A nanobody against a DUF995 domain-containing protein, mutation by mutation

The target is a DUF995 domain-containing protein from Paracoccaceae, and the sequence used may be one domain of it. Everything said here about binding, including which variant comes out ahead, is computed from predicted structures; nothing has been measured.

Target sequence: MLIRTLILLALLAAPAPAQPPMSAEAFDAYTRGKTLFYGFDGQPYGVEQYLDGRRVIWSFLDSDCRHGVWYEEAGQICFLYEHRSDPQCWSYFISDGRLTARFENRTDATEIYESEEIGEKMQCFTPEAGS

The binder is a nanobody of 125 residues. Its numbering simply runs along the chain, so it doesn't follow the usual antibody schemes. The residues that matter here lie in two loops: CDR2, around positions 50 to 59, and CDR3, around positions 99 to 110.

Starting design: QVQLVETGGGLVQTGGSLRLSCKASGRTSSILSMGWFRQAPGKERDFVAKIHVIVDFTTYADSVKGRFTISRDNASNMVYLLMNNLKPEDTAVYYCAARKSEGGRYYVPEKYDYWGQGTQVTVSS

The two are predicted to dock like this:
Amino acid sequence: MLIRTLILLALLAAPAPAQPPMSAEAFDAYTRGKTLFYGFDGQPYGVEQYLDGRRVIWSFLDSDCRHGVWYEEAGQICFLYEHRSDPQCWSYFISDGRLTARFENRTDATEIYESEEIGEKMQCFTPEAGS
Amino acid sequence: QVQLVETGGGLVQTGGSLRLSCKASGRTSSILSMGWFRQAPGKERDFVAKIHVIVDFTTYADSVKGRFTISRDNASNMVYLLMNNLKPEDTAVYYCAARKSEGGRYYVPEKYDYWGQGTQVTVSS
């Protein structure tokens, strides 16, 4: 029996090549019309509602919501929220059918990931937040 | 385990300014936000301000908005509260607080995992 050939092929498998970040078109197609939950280090991070026209509503699941837009710049997906003059830029990837993202405003390789809904719903104080 | 230490409290006249500092040490990598609460004599701890430690989003209590500014220095794990135009009703013990999760209401003290020992701020008339 030549079971050794199968084991040897598995041991010699090269690591998968690094994937490029998602384009704006791919990110829009994935996110448009969805409400996505994100985790960090095994804990809830926040939730984002993706609206038409690349508009977003973000909450840290803390009863406060922030309206913004996203756009692509330098291969990154950047978010600009009301009351801020600085964007937050991320590189997004698909892994096992879900988003992962690396924060690009710092070099510390902070990552968030698309998570399951964690029992708390997005809540906002404005009448328009729910649609 | 995280330790929080406040400094910068003191006595100041109405209309004056103070800057509080909070140093976080220990296993700080799991913290998502830090902030300040205050407790006046005979009252509950009230929310003052919060900053998210990854993206620096800030939230303020209505009573301090426009007068107080929260900021942080990522390299030093420091959070600051700049208090301008101080009023006698700002007199309280100010507590630094930190949380590992953003779930739940940010103004509820029981949602915070770590607390400092507090620093007294007294605003004289």
């Amino acid at each position: 029996m030549l079971i050794r050939t199968l084991i040897l092929l598995a041991l010699l498998a090269a690591p998968a090549p690094a994937q490029p970040p998602m384009s704006a078109e791919a990110f829009d197609a994935y996110t448009r019309g969805k409400t996505l939950f994100y985790g960090f280090d095994g804990q809830p991070y926040g939730v984002e509602q993706y609206l038409d026209g690349r508009r977003v509503i973000w909450s840290f699941l803390d009863s406060d919501c922030r309206h913004g837009v996203w756009y692509e710049e330098a291969g990154q997906i950047c978010f600009l929220y009301e009351h801020r003059s600085d964007p937050q830029c991320w590189s997004y990837f698909i892994s096992d059918g879900r988003l992962t993202a690396r924060f690009e405003n710092r070099t510390d390789a902070t990552e968030i990931y698309e998570s399951e809904e964690i029992g708390e719903k997005m809540q906002c104080f404005t009448p328009e937040a729910g649609s | 385990q995280v330790q929080l230490v406040e400094t910068g409290g003191g006595l100041v006249q109405t209309g004056g300014s103070l800057r509080l500092s909070c140093k976080a040490s220990g296993r700080t990598s799991s913290i998502l936000s830090m902030g300040w609460f205050r407790q006046a004599p005979g009252k509950e701890r009230d929310f003052v301000a919060k900053i998210h430690v990854i993206v620096d989003f800030t939230t303020y209590a209505d009573s301090v908005k426009g007068r107080f500014t929260i900021s942080r220095d990522n390299a030093s794990n420091m959070v600051y509260l700049l208090m301008n135009n101080l009023k006698p009703e700002d007199t309280a013990v100010y507590y630094c607080a930190a949380r590992k999760s953003e779930g739940g209401r940010y103004y509820v003290p029981e949602k915070y995992d770590y607390w400092g020992q507090g620093t007294q701020v007294t605003v004289s008339s």

CDR2 begins with a lysine and an imidazole (K50, H52), runs through a greasy stretch broken by one acid (V53, I54, V55, D56, F57), and ends in two threonines. CDR3 is long, with charged residues, two glycines and a pair of tyrosines. How the starting design sits on the target is unclear: the model does not place it reliably, so no contact can be assigned to any of its residues. It serves as the first lead.

1. The first variant carries G to F at position 104, in CDR3. In the predictions this mutation seems to leave affinity intact, and the current lead stays. It swaps the smallest residue for a large aromatic one, but neither version has a dependable placement, so the contacts cannot explain the result.

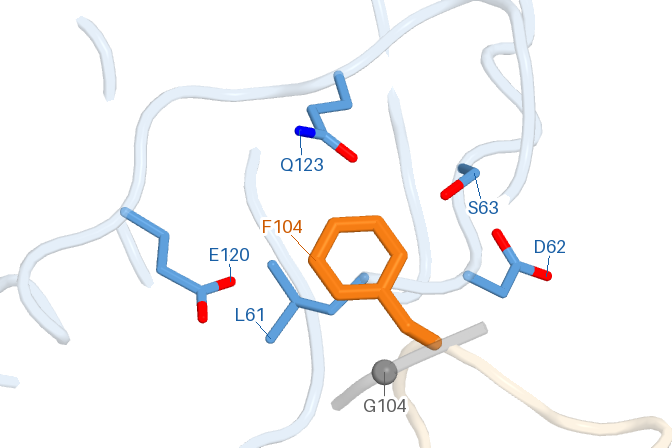
G104F in close-up, with the old side chain gray, the new one orange and target residues L61, D62, S63, E120 and Q123 blue. Each close-up shows one of several predicted models, with close polar atoms joined by dashes; some don't hold up in repeat predictions, and the text doesn't count them.

2. The next mutation is F to I at position 57, in CDR2. The modeled complex suggests that it loosens binding to the target versus the current lead, which is kept. Position 57 loses an aromatic ring and keeps a greasy side chain. With no reliable pose before or after, what the ring was touching remains unknown.

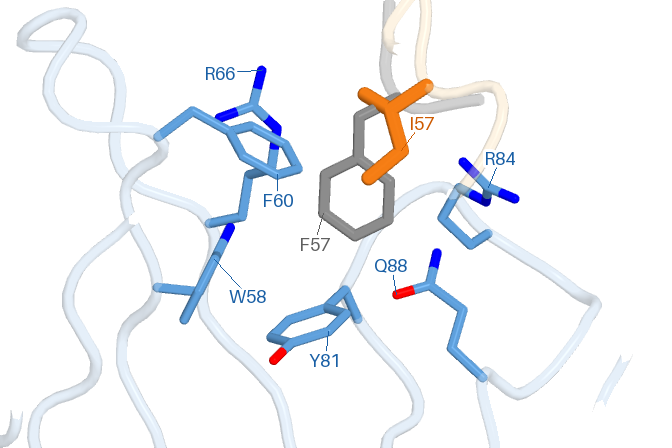
F57I in close-up, with target residues W58, F60, R66, Y81, R84 and Q88.

3. Here I changes to P at position 54, in the middle of CDR2. Relative to the current lead, the mutation makes the predicted interaction with the target stronger, and this variant becomes the new lead. A trustworthy pose now appears. P54 rests against the target's F40, Y45 and T110, and its backbone hydrogen-bonds to R106. A likely reason is that proline is compact and rigid, which may help hold the loop in a shape that fits.

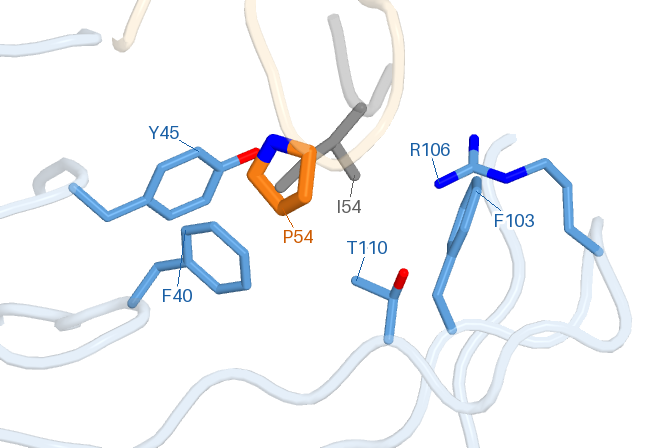
I54P in close-up, with target residues F40, Y45, F103, R106 and T110.

4. In this variant F becomes L at position 57. The mutation is predicted to be neutral for binding, so the lead is unchanged. In the lead, F57 lies against the target's F60, R66, Y81, R84 and Q88; L57 keeps all of these but R84. Nearby, the binder's K50 gains a salt bridge with D64 and H52 a hydrogen bond to D62, while T58 loses its backbone hydrogen bond to R84 and E102 its contact with F60. Leucine is probably greasy and large enough to cover most of the same surface.

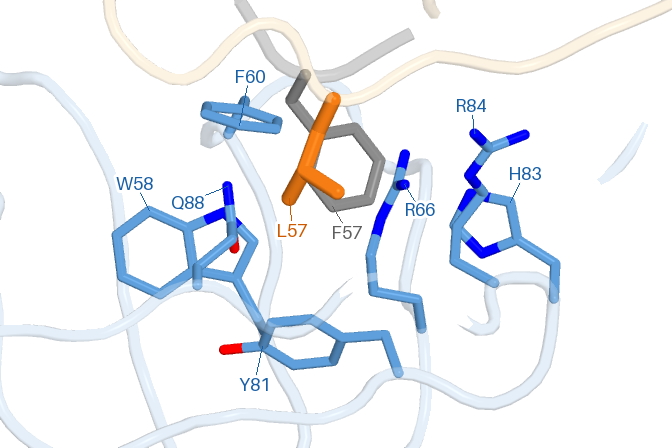
F57L in close-up, with target residues W58, F60, R66, Y81, H83, R84 and Q88.

5. The mutation is G to D at position 103, in CDR3. For binding to the target, it is predicted to be inconsequential, and the lead remains as it was. Either residue only grazes the target's L61, and the one visible loss is the contact between the neighboring E102 and F60. The position seems to sit at the margin of the interface, where a change of side chain has little to act on.

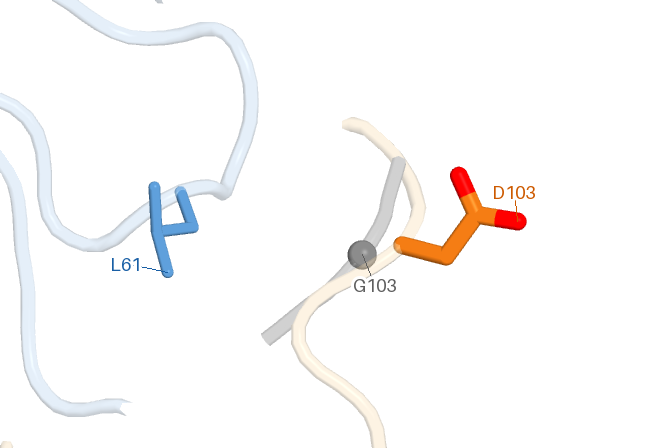
G103D in close-up, with target residue L61.

6. P changes to M at position 54. In the model this mutation seems to diminish affinity, and by a large margin, so P54 stays in the lead. The contacts with F40, Y45 and T110 and the backbone hydrogen bond to R106 can no longer be assigned, because the whole placement becomes unreliable. Methionine is greasy too, so greasiness alone does not appear to be enough; its longer, more flexible side chain may suit this spot poorly.

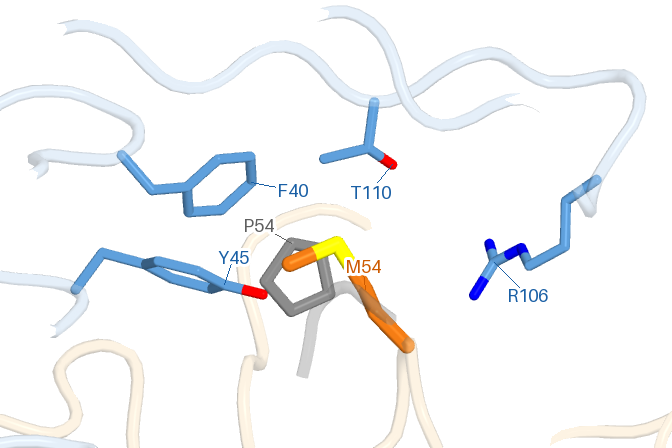
P54M in close-up, with target residues F40, Y45, R106 and T110.

7. Three mutations arrive together: H to G at position 52, T to S at position 59 and E to L at position 102. The modeled complex suggests that the set loosens binding to the target versus the current lead, which is retained. Before the change, H52 covers Y45 and F60, T59 hydrogen-bonds to R66, and E102 touches F60 and L61 while its negative charge sits close to that of D62. Afterward none of the three has a dependable contact. Glycine has no side chain to replace the histidine's, but the set does not show which mutation is responsible.

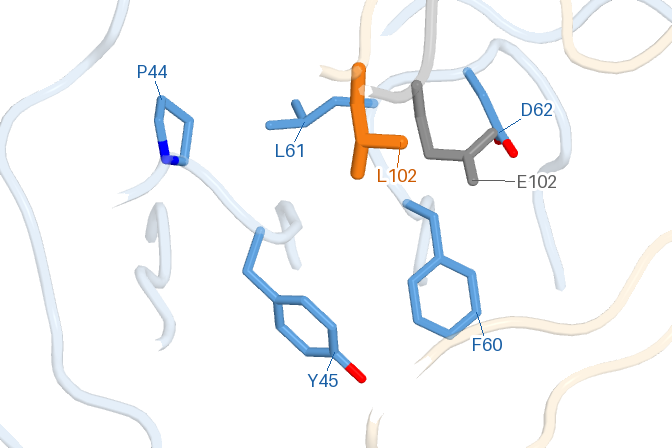
E102L in close-up, with target residues P44, Y45, F60, L61 and D62.

8. F becomes Q at position 57. Relative to the current lead, this mutation makes the predicted interaction with the target much weaker, and F57 is kept. The phenylalanine's contacts with F60, R66, Y81, R84 and Q88 give way to a pose that cannot be trusted. Glutamine is polar, and is probably a poor substitute for a greasy side chain beside F60 and Y81.

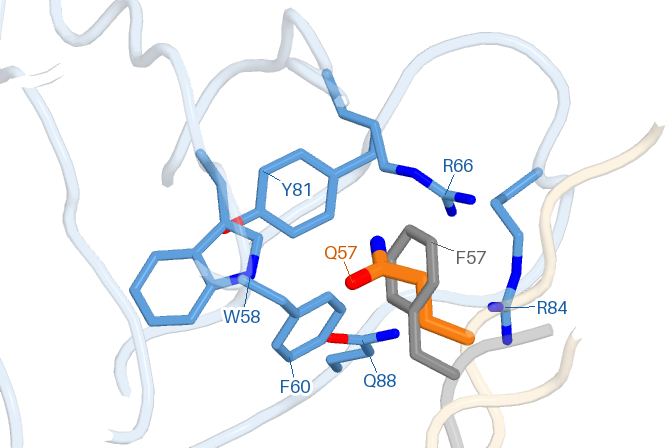
F57Q in close-up, with target residues W58, F60, R66, Y81, R84 and Q88.

9. At position 56, in CDR2, D changes to Y. The mutation is predicted to be strongly unfavorable for binding, and the lead does not change. D56 forms a salt bridge with the target's R106. Tyrosine has no negative charge to offer that arginine, which probably accounts for much of the loss; the pose is no longer reliable either.

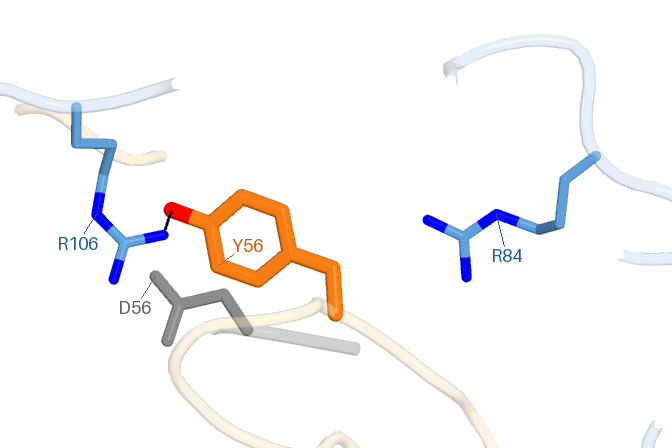
D56Y in close-up, with target residues R84 and R106.

10. H changes to R at position 52. For binding to the target, the mutation is predicted to be inconsequential, and H52 stays in the lead. R52 still lies against Y45 and F60, and its side chain adds a hydrogen bond to the backbone of Y45. Meanwhile, E102 loses its contact with F60. The gain and the loss may roughly cancel.

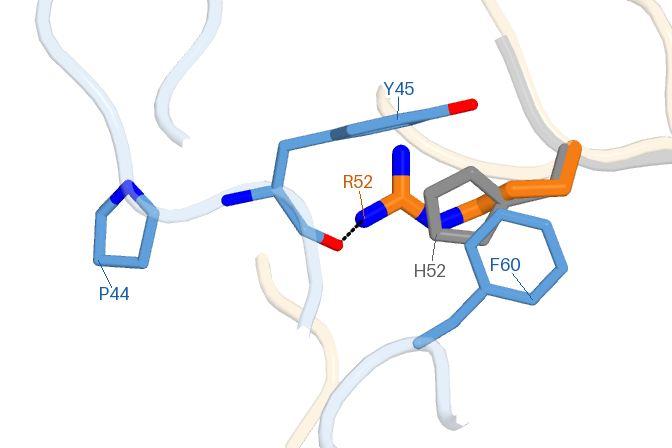
H52R in close-up, with target residues P44, Y45 and F60.

11. F to I at position 57 returns, this time in a lead that carries P54. In the predictions it again seems to diminish affinity, and the lead keeps F57. I57 holds on to F60, R66 and Q88 but gives up Y81 and R84. As with leucine, K50 gains a salt bridge with D64, H52 gains a hydrogen bond to D62, and T58 loses its backbone hydrogen bond to R84. Leucine, of the same size, keeps Y81, so the branched shape of isoleucine may be what reaches less well.

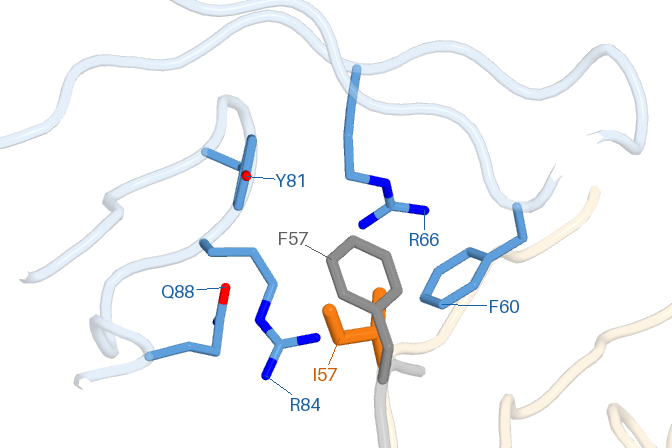
F57I in the P54 lead in close-up, with target residues F60, R66, Y81, R84 and Q88.

12. T changes to R at position 58, in CDR2. The modeled complex suggests that this mutation loosens binding to the target versus the current lead, which stands. T58 makes a backbone hydrogen bond to the target's R84, and with arginine in its place no contact is dependable. Two positive charges so close together would be expected to repel.

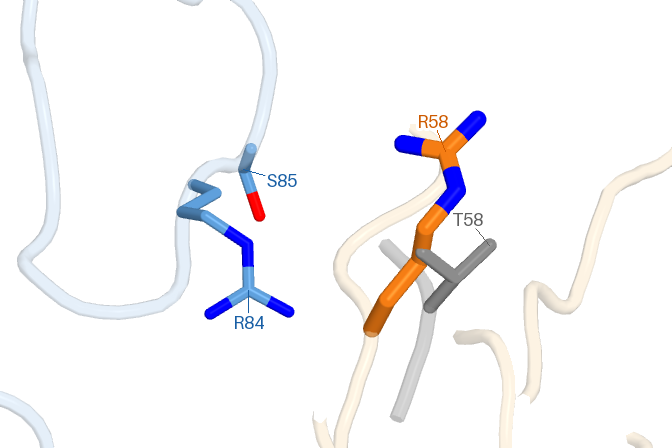
T58R in close-up, with target residues R84 and S85.

13. G becomes R at position 104. Relative to the current lead, the mutation makes the predicted interaction with the target weaker, and the glycine remains. G104 lightly touches L61, D62 and S63, and the variant has no reliable pose. The contacts do not explain this well, since an arginine near D62 might have been expected to find a partner.

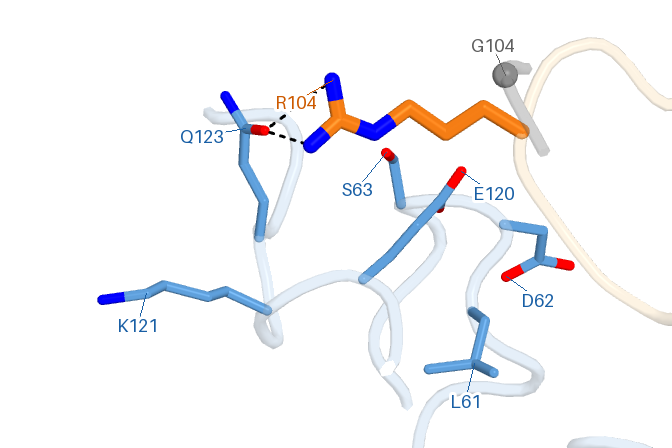
G104R in close-up, with target residues L61, D62, S63, E120, K121 and Q123.

14. E changes to D at position 102, in CDR3. The mutation is predicted to be highly favorable for binding, and this variant becomes the new lead. E102 touches F60 and L61 but holds its negative charge close to D62; the shorter D102 makes no lasting contact with the target at all. The whole pose shifts. S101 gains a hydrogen bond to Q43, and Y106 leaves D64 to rest on P44 and I118. Relief from the repulsion at D62 is a plausible reason.

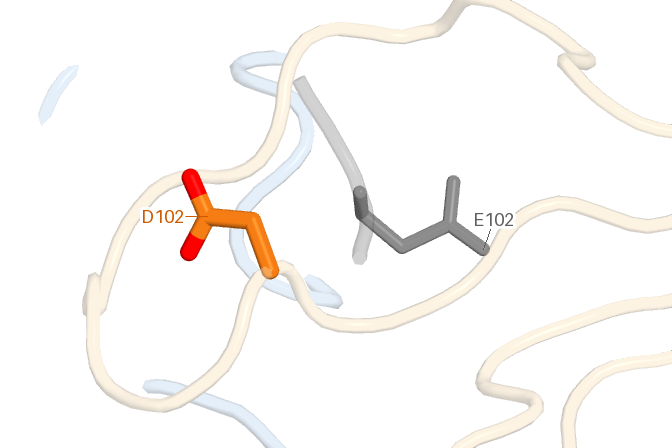
E102D in close-up, with the old binder laid onto the new pose and no target residue close enough to be drawn.

15. Three CDR2 mutations come together: H to Y at position 52, V to I at position 55 and T to N at position 58. For binding to the target, the set is predicted to be beneficial, and it becomes the new lead. Y52 keeps the histidine's contact with F60 and adds contact with D62, including a hydrogen bond. I55 repeats what V55 does, lying against W90 and F103 with a backbone hydrogen bond to R106. N58 keeps the backbone hydrogen bond to R84 and adds one from its side chain. Elsewhere K50 gains a salt bridge with D64 and Y107 a hydrogen bond to the backbone of K121, while Y106 leaves P44. The added polar contacts may explain the gain, but the three mutations cannot be credited separately.

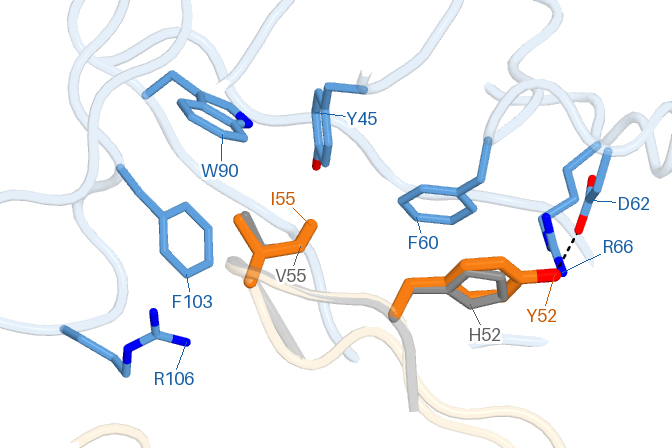
V55I and H52Y in close-up, with target residues Y45, F60, D62, R66, W90, F103 and R106.

16. This variant combines P to I at position 54, N to D at position 58 and R to K at position 99. In the model the set seems to diminish affinity severely, and none of it is carried forward. I54 keeps F40, Y45 and the backbone hydrogen bond to R106 but loses T110. D58 gains a salt bridge with R84, and K99 loses the light touches R99 has with F60, L61 and D62. Three other bonds vanish: K50 with D64, the backbone of I55 with R106, and S101 with Q43. These losses probably outweigh the new salt bridge, though the blame cannot be divided among the mutations.

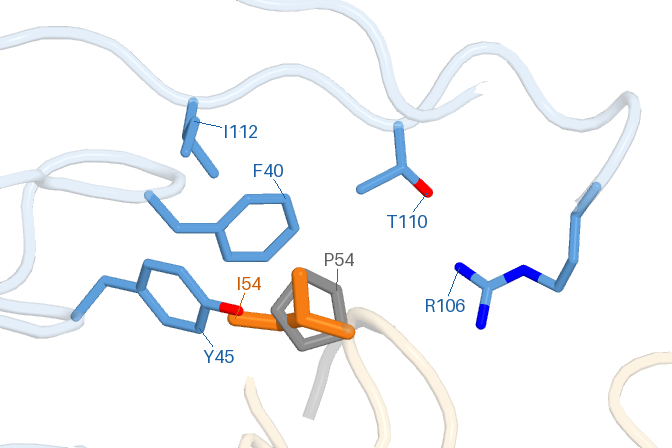
P54I in close-up, with target residues F40, Y45, R106, T110 and I112.

17. Y becomes G at position 106, in CDR3. The modeled complex suggests that this mutation tightens binding to the target versus the current lead, and the variant takes its place. Y106 lies against F37 and I118, whereas G106 only brushes P44, L61 and I118, and Y107 loses its hydrogen bond to the backbone of K121. On contacts alone this looks like a loss, so they do not explain the gain; less crowding in the loop is one possibility.

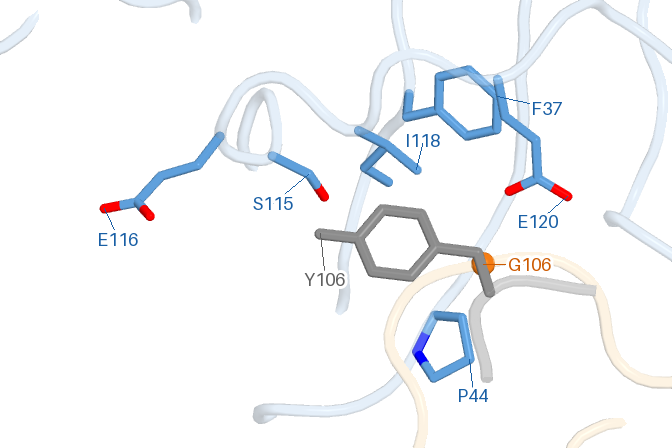
Y106G in close-up, with target residues F37, P44, S115, E116, I118 and E120.

This last variant is the best overall, predicted to bind far better than the starting design and with a pose the model now places confidently. It differs from the start by H52Y, I54P, V55I, T58N, E102D and Y106G.

Final design: QVQLVETGGGLVQTGGSLRLSCKASGRTSSILSMGWFRQAPGKERDFVAKIYVPIDFNTYADSVKGRFTISRDNASNMVYLLMNNLKPEDTAVYYCAARKSDGGRGYVPEKYDYWGQGTQVTVSS

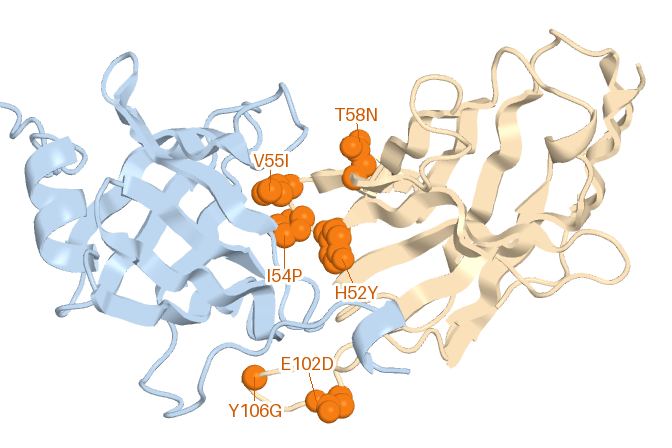
The whole final complex, with the target pale blue, the binder pale orange and the side chains that differ from the start shown as orange spheres.

What this target wants from a binder, as far as the predictions go, is a CDR2 that combines greasy contacts with well-placed charge. Position 57 favors a large greasy side chain against F60, R66, R84 and Q88: phenylalanine or leucine serves, isoleucine is worse and glutamine much worse. Position 54 favors proline beside F40, Y45 and T110. Methionine fares far worse there, and isoleucine does worse in the start and also in a later set whose effects cannot be separated. Position 55 carries a greasy residue against W90 and F103.

The target's charges call for matching partners. D56 pairs with R106, and replacing it with tyrosine is costly. K50 pairs with D64, although no other residue is tried there. Beside R84, position 58 seems to favor a small polar residue such as asparagine, and arginine is best avoided; aspartate appears only in a losing set. Position 52 tolerates histidine or arginine, and tyrosine belongs to a winning set, where it reaches both F60 and D62.

CDR3 plays a supporting part through S101 on Q43, R105 on I118, Y107 on F37, L61 and Q123, and the backbone of V108 on L61, none of them tested by mutation. Near D62, the predictions favor aspartate over the longer glutamate at position 102. They also favor glycine over arginine at 104 and over tyrosine at 106, so extra bulk in this loop deserves caution, even though phenylalanine at 104 was neutral before any clear pose existed.